The target was a LuxR C-terminal-related transcriptional regulator from Henriciella: MIKQNDAGVLACENRSRLGRFQFLPSRTLSAGDFGLSAREAETLTFILQEIPLRDIAARMGVSMHTVDTFKRRLFEKLGVSTLAGAAAVAAAHLCGVTLQPAEEAEAA

The starting design was a 71-residue minibinder: SLSIREIIDMVIAMLALIRAYKNGEFTEENEEEVKEIIKSDIYKQFKKELSKEGKEEYFDAFEKIFENIPQ

Folding the sequences together gives this model.
Amino acid sequence: MIKQNDAGVLACENRSRLGRFQFLPSRTLSAGDFGLSAREAETLTFILQEIPLRDIAARMGVSMHTVDTFKRRLFEKLGVSTLAGAAAVAAAHLCGVTLQPAEEAEAA
Amino acid sequence: SLSIREIIDMVIAMLALIRAYKNGEFTEENEEEVKEIIKSDIYKQFKKELSKEGKEEYFDAFEKIFENIPQ
Repeated sequence: MIKQNDAGVLACENRSRLGRFQFLPSRTLSAGDFGLSAREAETLTFILQEIPLRDIAARMGVSMHTVDTFKRRLFEKLGVSTLAGAAAVAAAHLCGVTLQPAEEAEAA
Repeated sequence: SLSIREIIDMVIAMLALIRAYKNGEFTEENEEEVKEIIKSDIYKQFKKELSKEGKEEYFDAFEKIFENIPQ
């Protein structure tokens, strides 16, 4: 779990102003994030697009059992047990923010 | 059941509001947005799901903002 940082903005303030719908540092979700393998990151990306597991398997060229294995592993690495939890963790990561009061978060 | 897209959109909105609050850029419309999110069924279910997983940090900062704005 990434809990700190991505303050990274030193021009005006640590976190800089955000437009109402823009987030400061964007991050991608890729292999290595949260310790994910390339397959696990790909699976998570499809899950976040609400693609059914059967269609994920078809797109990835693997069996549904293999997709289920990837899902189980990525959930373990994200520290979640539900799709809602996975979505929340992933969304926070992509937005590059911590959920603490901003003053402490920008130290990174 | 809770839509993944709705969760993602709500988390993005919550993080934008937290950042606006931190930066001193909080408007009356932002205050209304916080109140609408807090009352929504989606947020109530999100909070229930994340509390079950011990991930309260995803909503604690947001609720502190709610406590600090005019009711």

The site centred on an alanine-rich helical surface of the target, formed by A84, A87, A88, A91 and A92 and bordered by larger nonpolar residues such as F23, L48, V97 and L99. The binder's first helix lay across it, presenting I4, I7, I8, V11, I12 and L15, with support from F46 and L50 in the third helix and Y58 in the fourth. At one edge, binder E53 and K55 hydrogen-bonded to the target stretch from G79 to T82.

All structures and binding effects described here came from computation rather than measurement. Each round made substitutions in the current lead, which at first was the starting design.

## Round 1: E53->Y

Edited by E53->Y, the binder was predicted to bind the target less strongly. E53, in the third helix, had rested against target V80 and hydrogen-bonded to the backbones and side chains of S81 and T82. The variant could not be placed reliably and was dropped. A bulky phenol was probably a poor replacement for a carboxylate facing this cluster of hydrogen-bond donors.

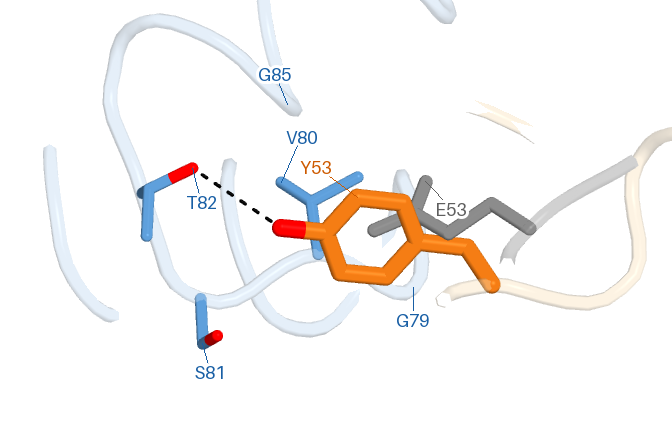
E53->Y beside target V80, S81 and T82, with the old side chain in gray, the new one in orange and target residues in blue. The close-ups each come from a single predicted structure, whose polar contacts are dashed; the text follows the consensus of the predictions, so the two can differ.

## Round 2: N30->Y + E33->D + E53->V + Y58->M

With N30->Y + E33->D + E53->V + Y58->M, the modelled grip was worse, and the current lead stood. Binder N30 and E33, in the second helix, had made no lasting contact. The new binding mode was uncertain, but valine could not reproduce the side-chain hydrogen bonds of E53, and methionine replaced a ring that had covered target A88, V89, A92 and L99. Either change may have contributed.

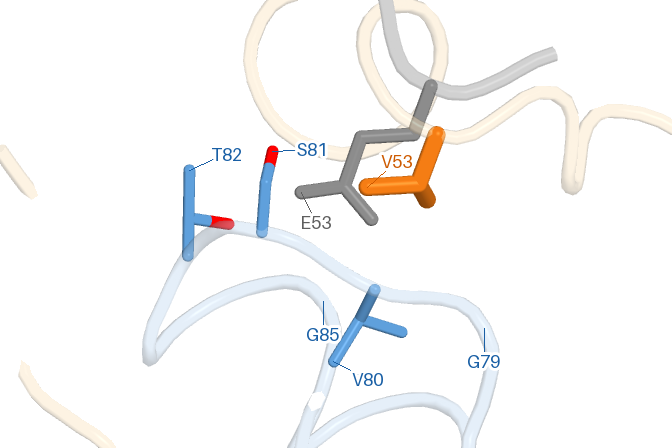
E53->V near target V80, S81 and T82, with the variant laid onto the earlier pose.

## Round 3: R5->N + E53->I

The short version for R5->N + E53->I: likely far worse binding. Binder R5, in the first helix, had formed a backbone hydrogen bond to target E50, and isoleucine at position 53 offered no polar group to target S81 and T82. No dependable complex emerged for this discarded pair, and the two effects could not be separated.

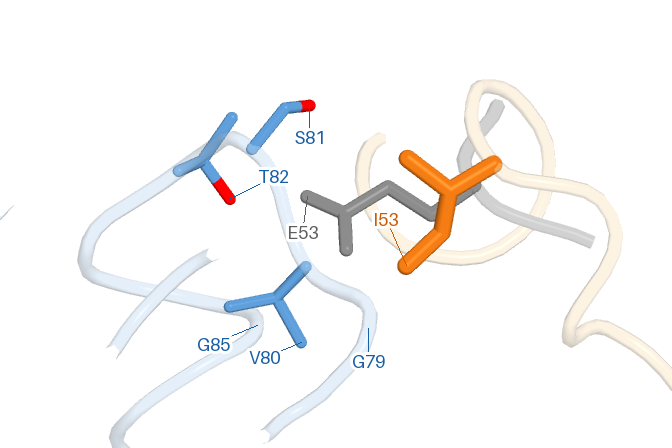
E53->I superimposed on the earlier pose, beside target V80, S81 and T82.

## Round 4: I7->R

Basically, I7->R pushed predicted binding sharply downward, so isoleucine stayed. From the first helix, I7 had covered target A84 and A87, whose methyl groups offer nothing to balance a charge. Although the variant's position was unresolved, a long, charged arginine probably suited neither the space nor the chemistry.

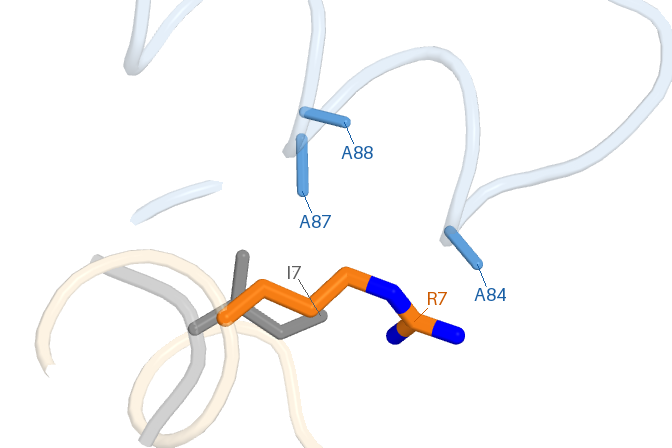
I7->R facing target A84, A87 and A88.

## Round 5: L15->F + R19->K + E53->G + K55->Y

After L15->F + R19->K + E53->G + K55->Y, the binder was expected to bind about as strongly as before. In a shifted pose, binder F15 kept target A92, V97 and L99 but lost F23 and C95, while binder K19 and G53 made no lasting contact. Binder Y55 hydrogen-bonded to the target backbone at G79 and V80 and lay against V80 and V89, which may have offset the missing carboxylate. The current lead was retained.

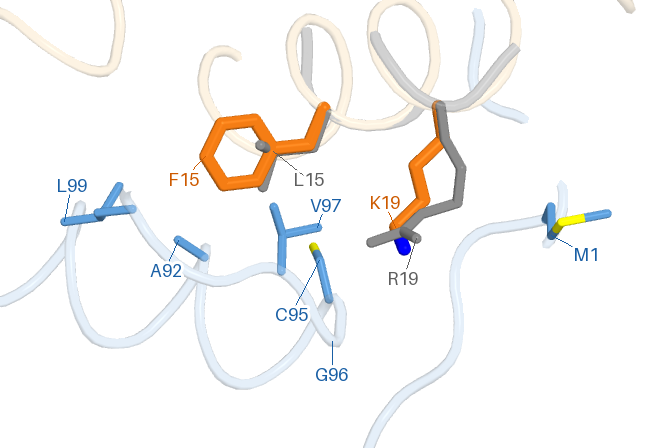
L15->F + R19->K near target A92, C95, V97 and L99, with the old binder laid onto the new pose.

## Round 6: K22->R + N23->M + E33->L + F46->W

With K22->R + N23->M + E33->L + F46->W, the computed grip was far worse, and the set was rejected. Of these binder positions, only F46 had consistently touched the target, at A88. The larger tryptophan may have crowded the interface, but the variant gave no trustworthy arrangement, and the other substitutions could also have mattered.

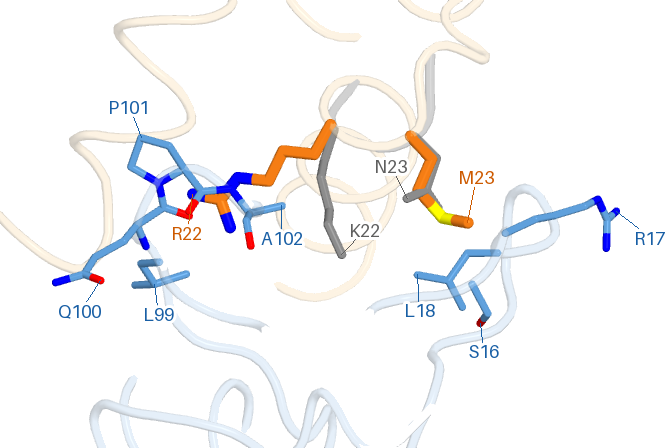
K22->R + N23->M overlaid on the earlier pose, with target S16 to L18 and L99 to A102.

## Round 7: L2->F + R19->Q + E33->I + E53->V

The short version for L2->F + R19->Q + E33->I + E53->V: likely worse binding. Binder L2 and E33 had lacked stable contacts, and R19 had only grazed the target around C95 to V97. That left the loss of the binder's E53 carboxylate as the most plausible cause, though there was no reliable structure to confirm it. Nothing was carried forward.

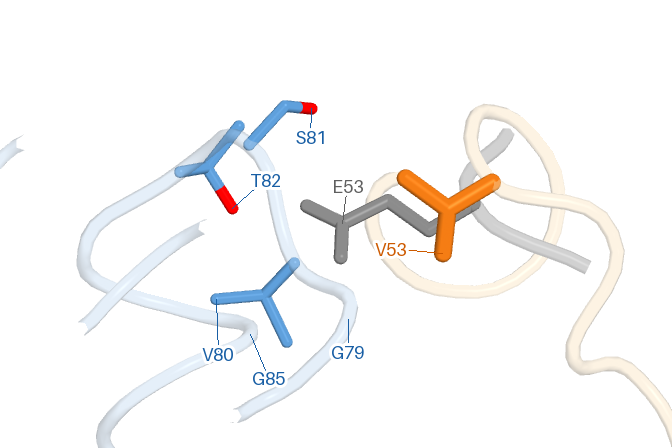
E53->V placed on the earlier pose, alongside target G79 to T82.

## Round 8: I7->K + I8->L + L15->E + K55->G

Basically, I7->K + I8->L + L15->E + K55->G drove expected binding steeply downward. Binder I7 had faced target alanines, and binder L15 had nestled among target F23, A92, C95, V97 and L99. Charges in these nonpolar settings were probably costly. The set also altered binder I8, next to target L48 and A91, and removed the lysine beside target G79. It yielded no convincing complex and was abandoned.

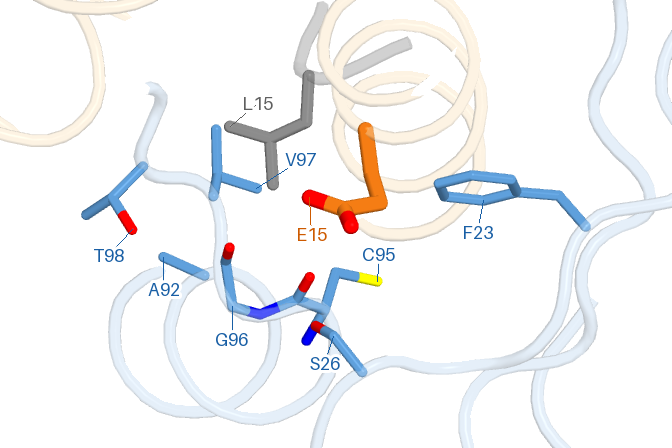
L15->E among target F23, A92, C95 and V97.

## Round 9: I4->A + L17->Y

Edited by I4->A + L17->Y, the binder was predicted to bind more strongly. Near the start of the first helix, A4 gave up target I47, kept L48, E50 and L83, and gained a backbone hydrogen bond to E50. As the pose shifted, binder I8 reached target A87, while binder L15 left target F23 and L99.

Binder position 17 had no lasting contact before or after. The smaller residue at position 4 may therefore have let the helix settle better, although neither substitution was tested alone. Both entered the current lead.

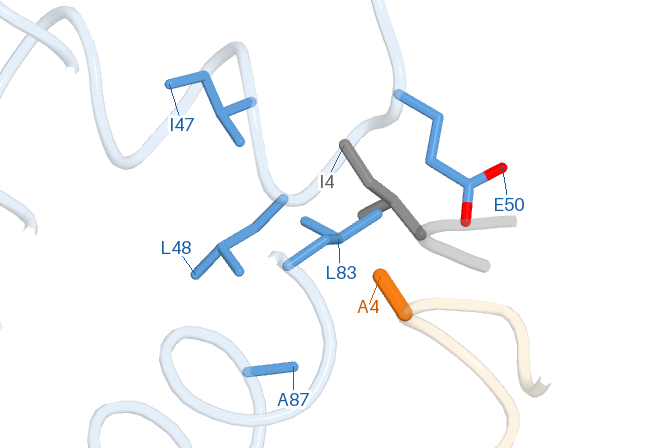
I4->A beside target I47, L48, E50 and L83.

## Round 10: R5->S + L15->R + L50->D + K55->R

With R5->S + L15->R + L50->D + K55->R, the predicted grip was much worse, and the set was discarded. Binder L15 had met target A92, C95 and V97, and binder L50 had covered target A88. Charged groups are expensive to strip of water, so these replacements were likelier causes than the change at the lightly engaged R5 or the conservative one at K55. How the variant would sit remained unclear.

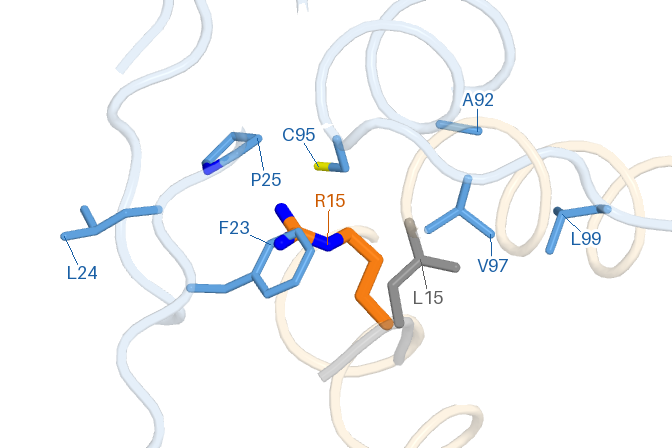
L15->R mapped onto the earlier pose, near target A92, C95 and V97.

## Round 11: A13->I + E49->D + E53->D + K55->L

The short version for A13->I + E49->D + E53->D + K55->L: likely better binding. The shorter carboxylate of binder D53 hydrogen-bonded to the backbones and side chains of target S81 and T82. Binder L55 traded lysine's bond to target G79 and contact with V89 for a place against G85, L99, Q100 and P101. Binder I13 only brushed target R17, and binder D49 skimmed target T82 and A84.

The pose moved, bringing binder K52 onto target T82 and drawing binder Y58 away from target A88, V89 and A92 toward V97. No single substitution could be credited, and all four joined the current lead.

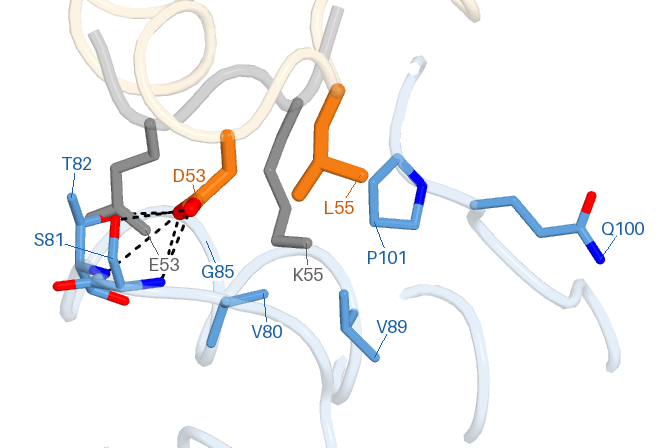
E53->D + K55->L with target S81, T82, G85, Q100 and P101.

## Round 12: E33->R + L55->G

Basically, E33->R + L55->G pushed modelled binding downward. Binder position 33 stayed out of the interface, while glycine lost leucine's contacts with target G85 and L99 to P101. Binder Y58 also slipped off target V97. Binder D53 gained contact with target S81, T82 and G85, apparently too little to compensate, and the pair was not kept.

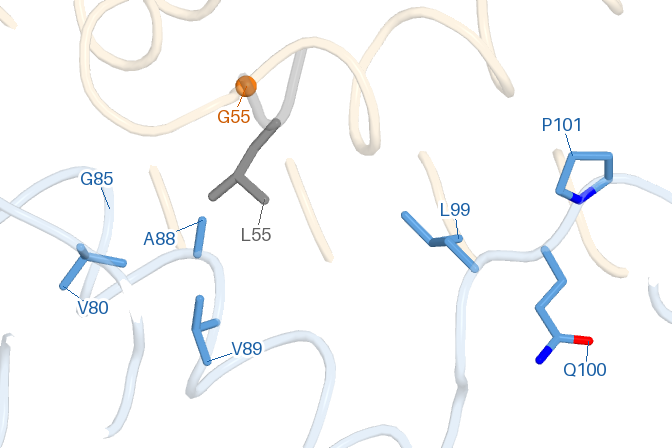
L55->G near target G85, L99, Q100 and P101.

## Round 13: I7->Y + Y17->F

After I7->Y + Y17->F, the binder was expected to bind far less strongly. Binder I7 had spanned target A84, A87 and A88, whereas tyrosine met L83 and A84. Binder I8, V11 and L55 lost target A91, A92 and L99, respectively. Since binder position 17 remained without a steady partner, the ring at position 7 had probably levered the helix out of place. The current lead stood.

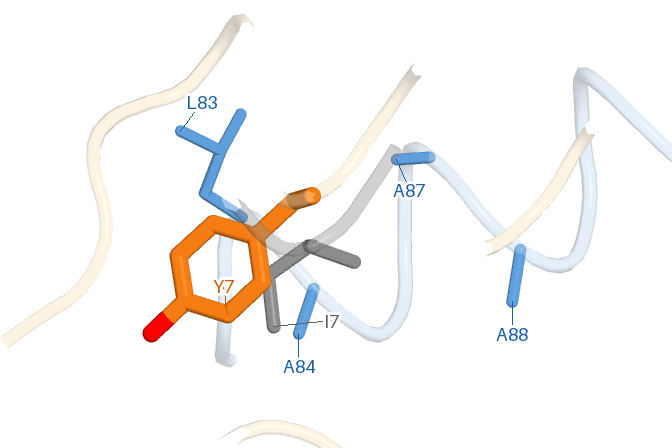
I7->Y with target L83, A84, A87 and A88.

## Round 14: I8->A + I12->M + A20->T + K52->R

With I8->A + I12->M + A20->T + K52->R, the computed grip was much worse. Binder I8 had covered target A87 and A91, but alanine scarcely reached A91. Binder M12 added target A91 to F23 and C95, binder R52 loosened the contact with target T82, and binder T20 found no regular partner. Contacts with target L48, V97 and L99 were also lost in the shift. Underfilling position 8 was a plausible cause, and the set was dropped.

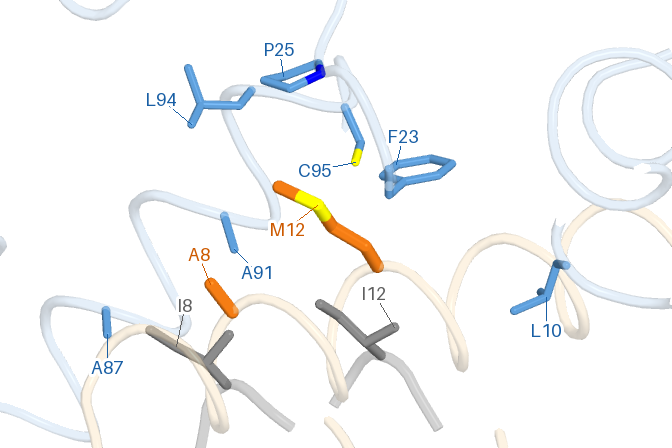
I8->A + I12->M near target F23, A87, A91 and C95.

## Round 15: Y58->N

The short version for Y58->N: likely better binding. By now, binder Y58 lay against the target loop at V97 and L99. Asparagine kept L99, reached Q100 and hydrogen-bonded to its backbone. The accompanying shift brought binder F59 onto target L99 and binder D53 against target T82. A small amide probably suited the loop's available backbone better than a large ring did, and N58 became part of the current lead.

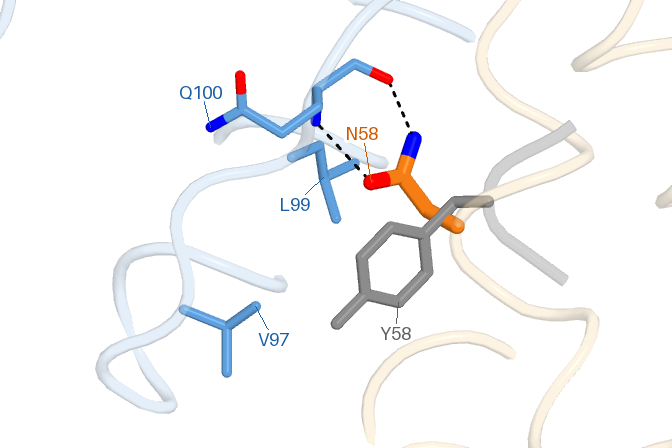
Y58->N beside target V97, L99 and Q100.

## Round 16: L55->N

Basically, L55->N sent predicted binding far downward, so leucine remained. Binder L55 had rested against target G85 and L99, and the variant had no well-defined placement. Asparagine is close to leucine in size, which suggested that the loss of nonpolar surface was responsible. The amide favored at binder position 58 did not transfer to a site about one helical turn away.

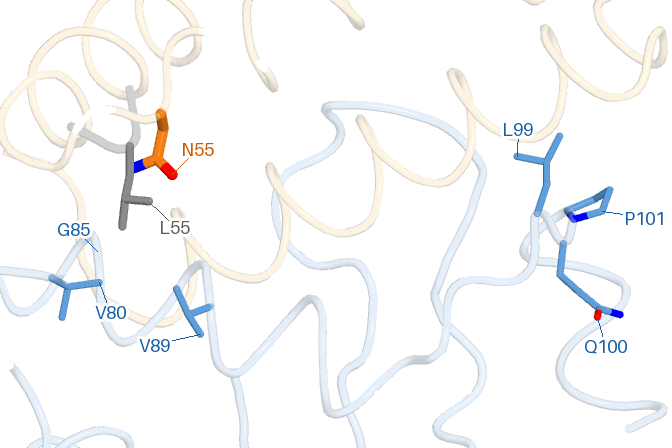
L55->N among target G85, V89 and L99.

## Round 17: R5->Q

Edited by R5->Q, the binder was predicted to bind about as strongly. Despite a shift in pose, arginine and glutamine each made only glancing contact with target E50. The positive charge therefore seemed to contribute little, even near an acidic residue. R5 was retained.

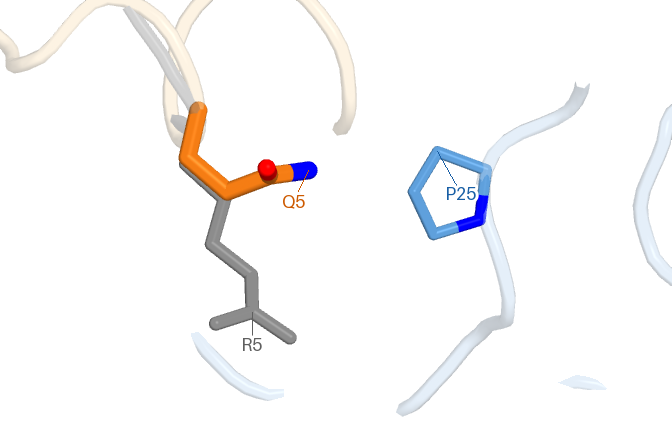
R5->Q with target P25, the old binder overlaid on the new pose.

## Round 18: I12->L

With I12->L, the modelled grip was about the same. Leucine kept target F23 and, as the binder moved, exchanged target C95 for I2, C12 and A91. This first-helix position appeared to accept either aliphatic shape, and reaching new neighbors brought no predicted advantage. The current lead kept I12.

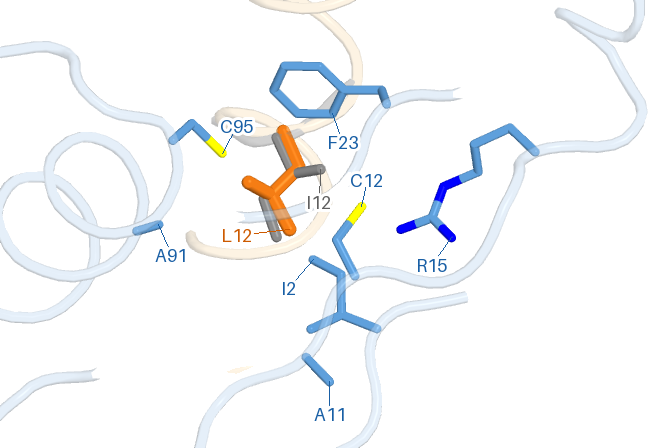
I12->L with target I2, C12, F23, A91 and C95.

## Round 19: A16->S

The short version for A16->S: likely no real change in binding. From the first helix, alanine had brushed target F21 and F23, and serine brushed only F23 in a shifted pose. Such light contact probably left room for a hydroxyl without rewarding it. The substitution was not adopted.

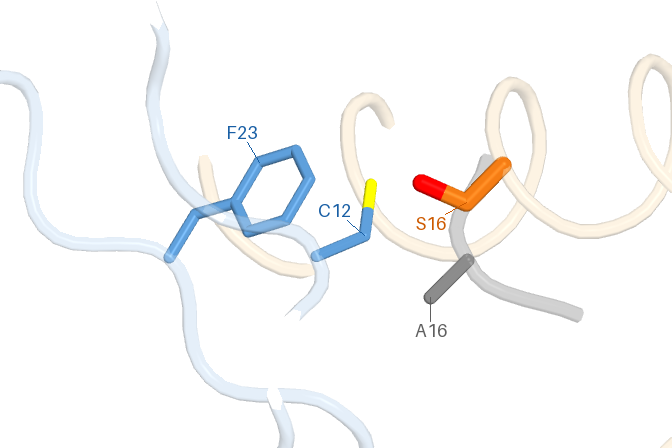
A16->S near target C12 and F23.

## What the predictions favored

The best design overall came from round 15: SLSAREIIDMVIIMLAYIRAYKNGEFTEENEEEVKEIIKSDIYKQFKKDLSKDGLEENFDAFEKIFENIPQ

It carried I4->A + A13->I + L17->Y + E49->D + E53->D + K55->L + Y58->N and was predicted to bind far better than the starting design, through a confidently modelled interface.

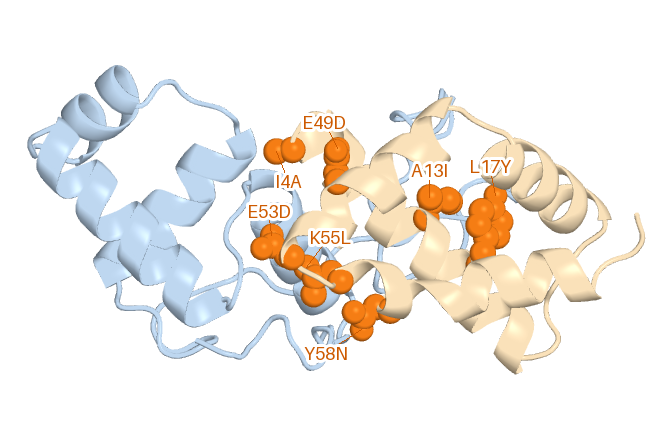
The final complex, with the target in pale blue, the binder in pale orange and side chains that differ from the start as orange spheres.

The predictions favored an aliphatic face on the binder's first helix, with I7, I8, V11, I12 and L15 covering the target's alanines and the neighboring F23, C95 and V97. Binder L50 backed this up at target A88. A small alanine fitted binder position 4, though its benefit was never isolated, while positions 5, 12 and 16 tolerated modest changes.

At the target's loops, the favored binder residues were a carboxylate at position 53 for target S81 and T82, leucine at 55 for target G85 and L99, and asparagine at 58 for the backbone of target Q100. Binder K52, G54 and F59 added contacts with target T82, A102 and L99, respectively.

The clearest things to avoid in the binder were arginine at position 7 and asparagine at 55, each tested alone. Combined substitutions also argued, less directly, against large rings at 7 or 46, charges at 15 or 50, stripping down the side chains at 8 or 55, and removing the carboxylate at 53 without new contacts nearby.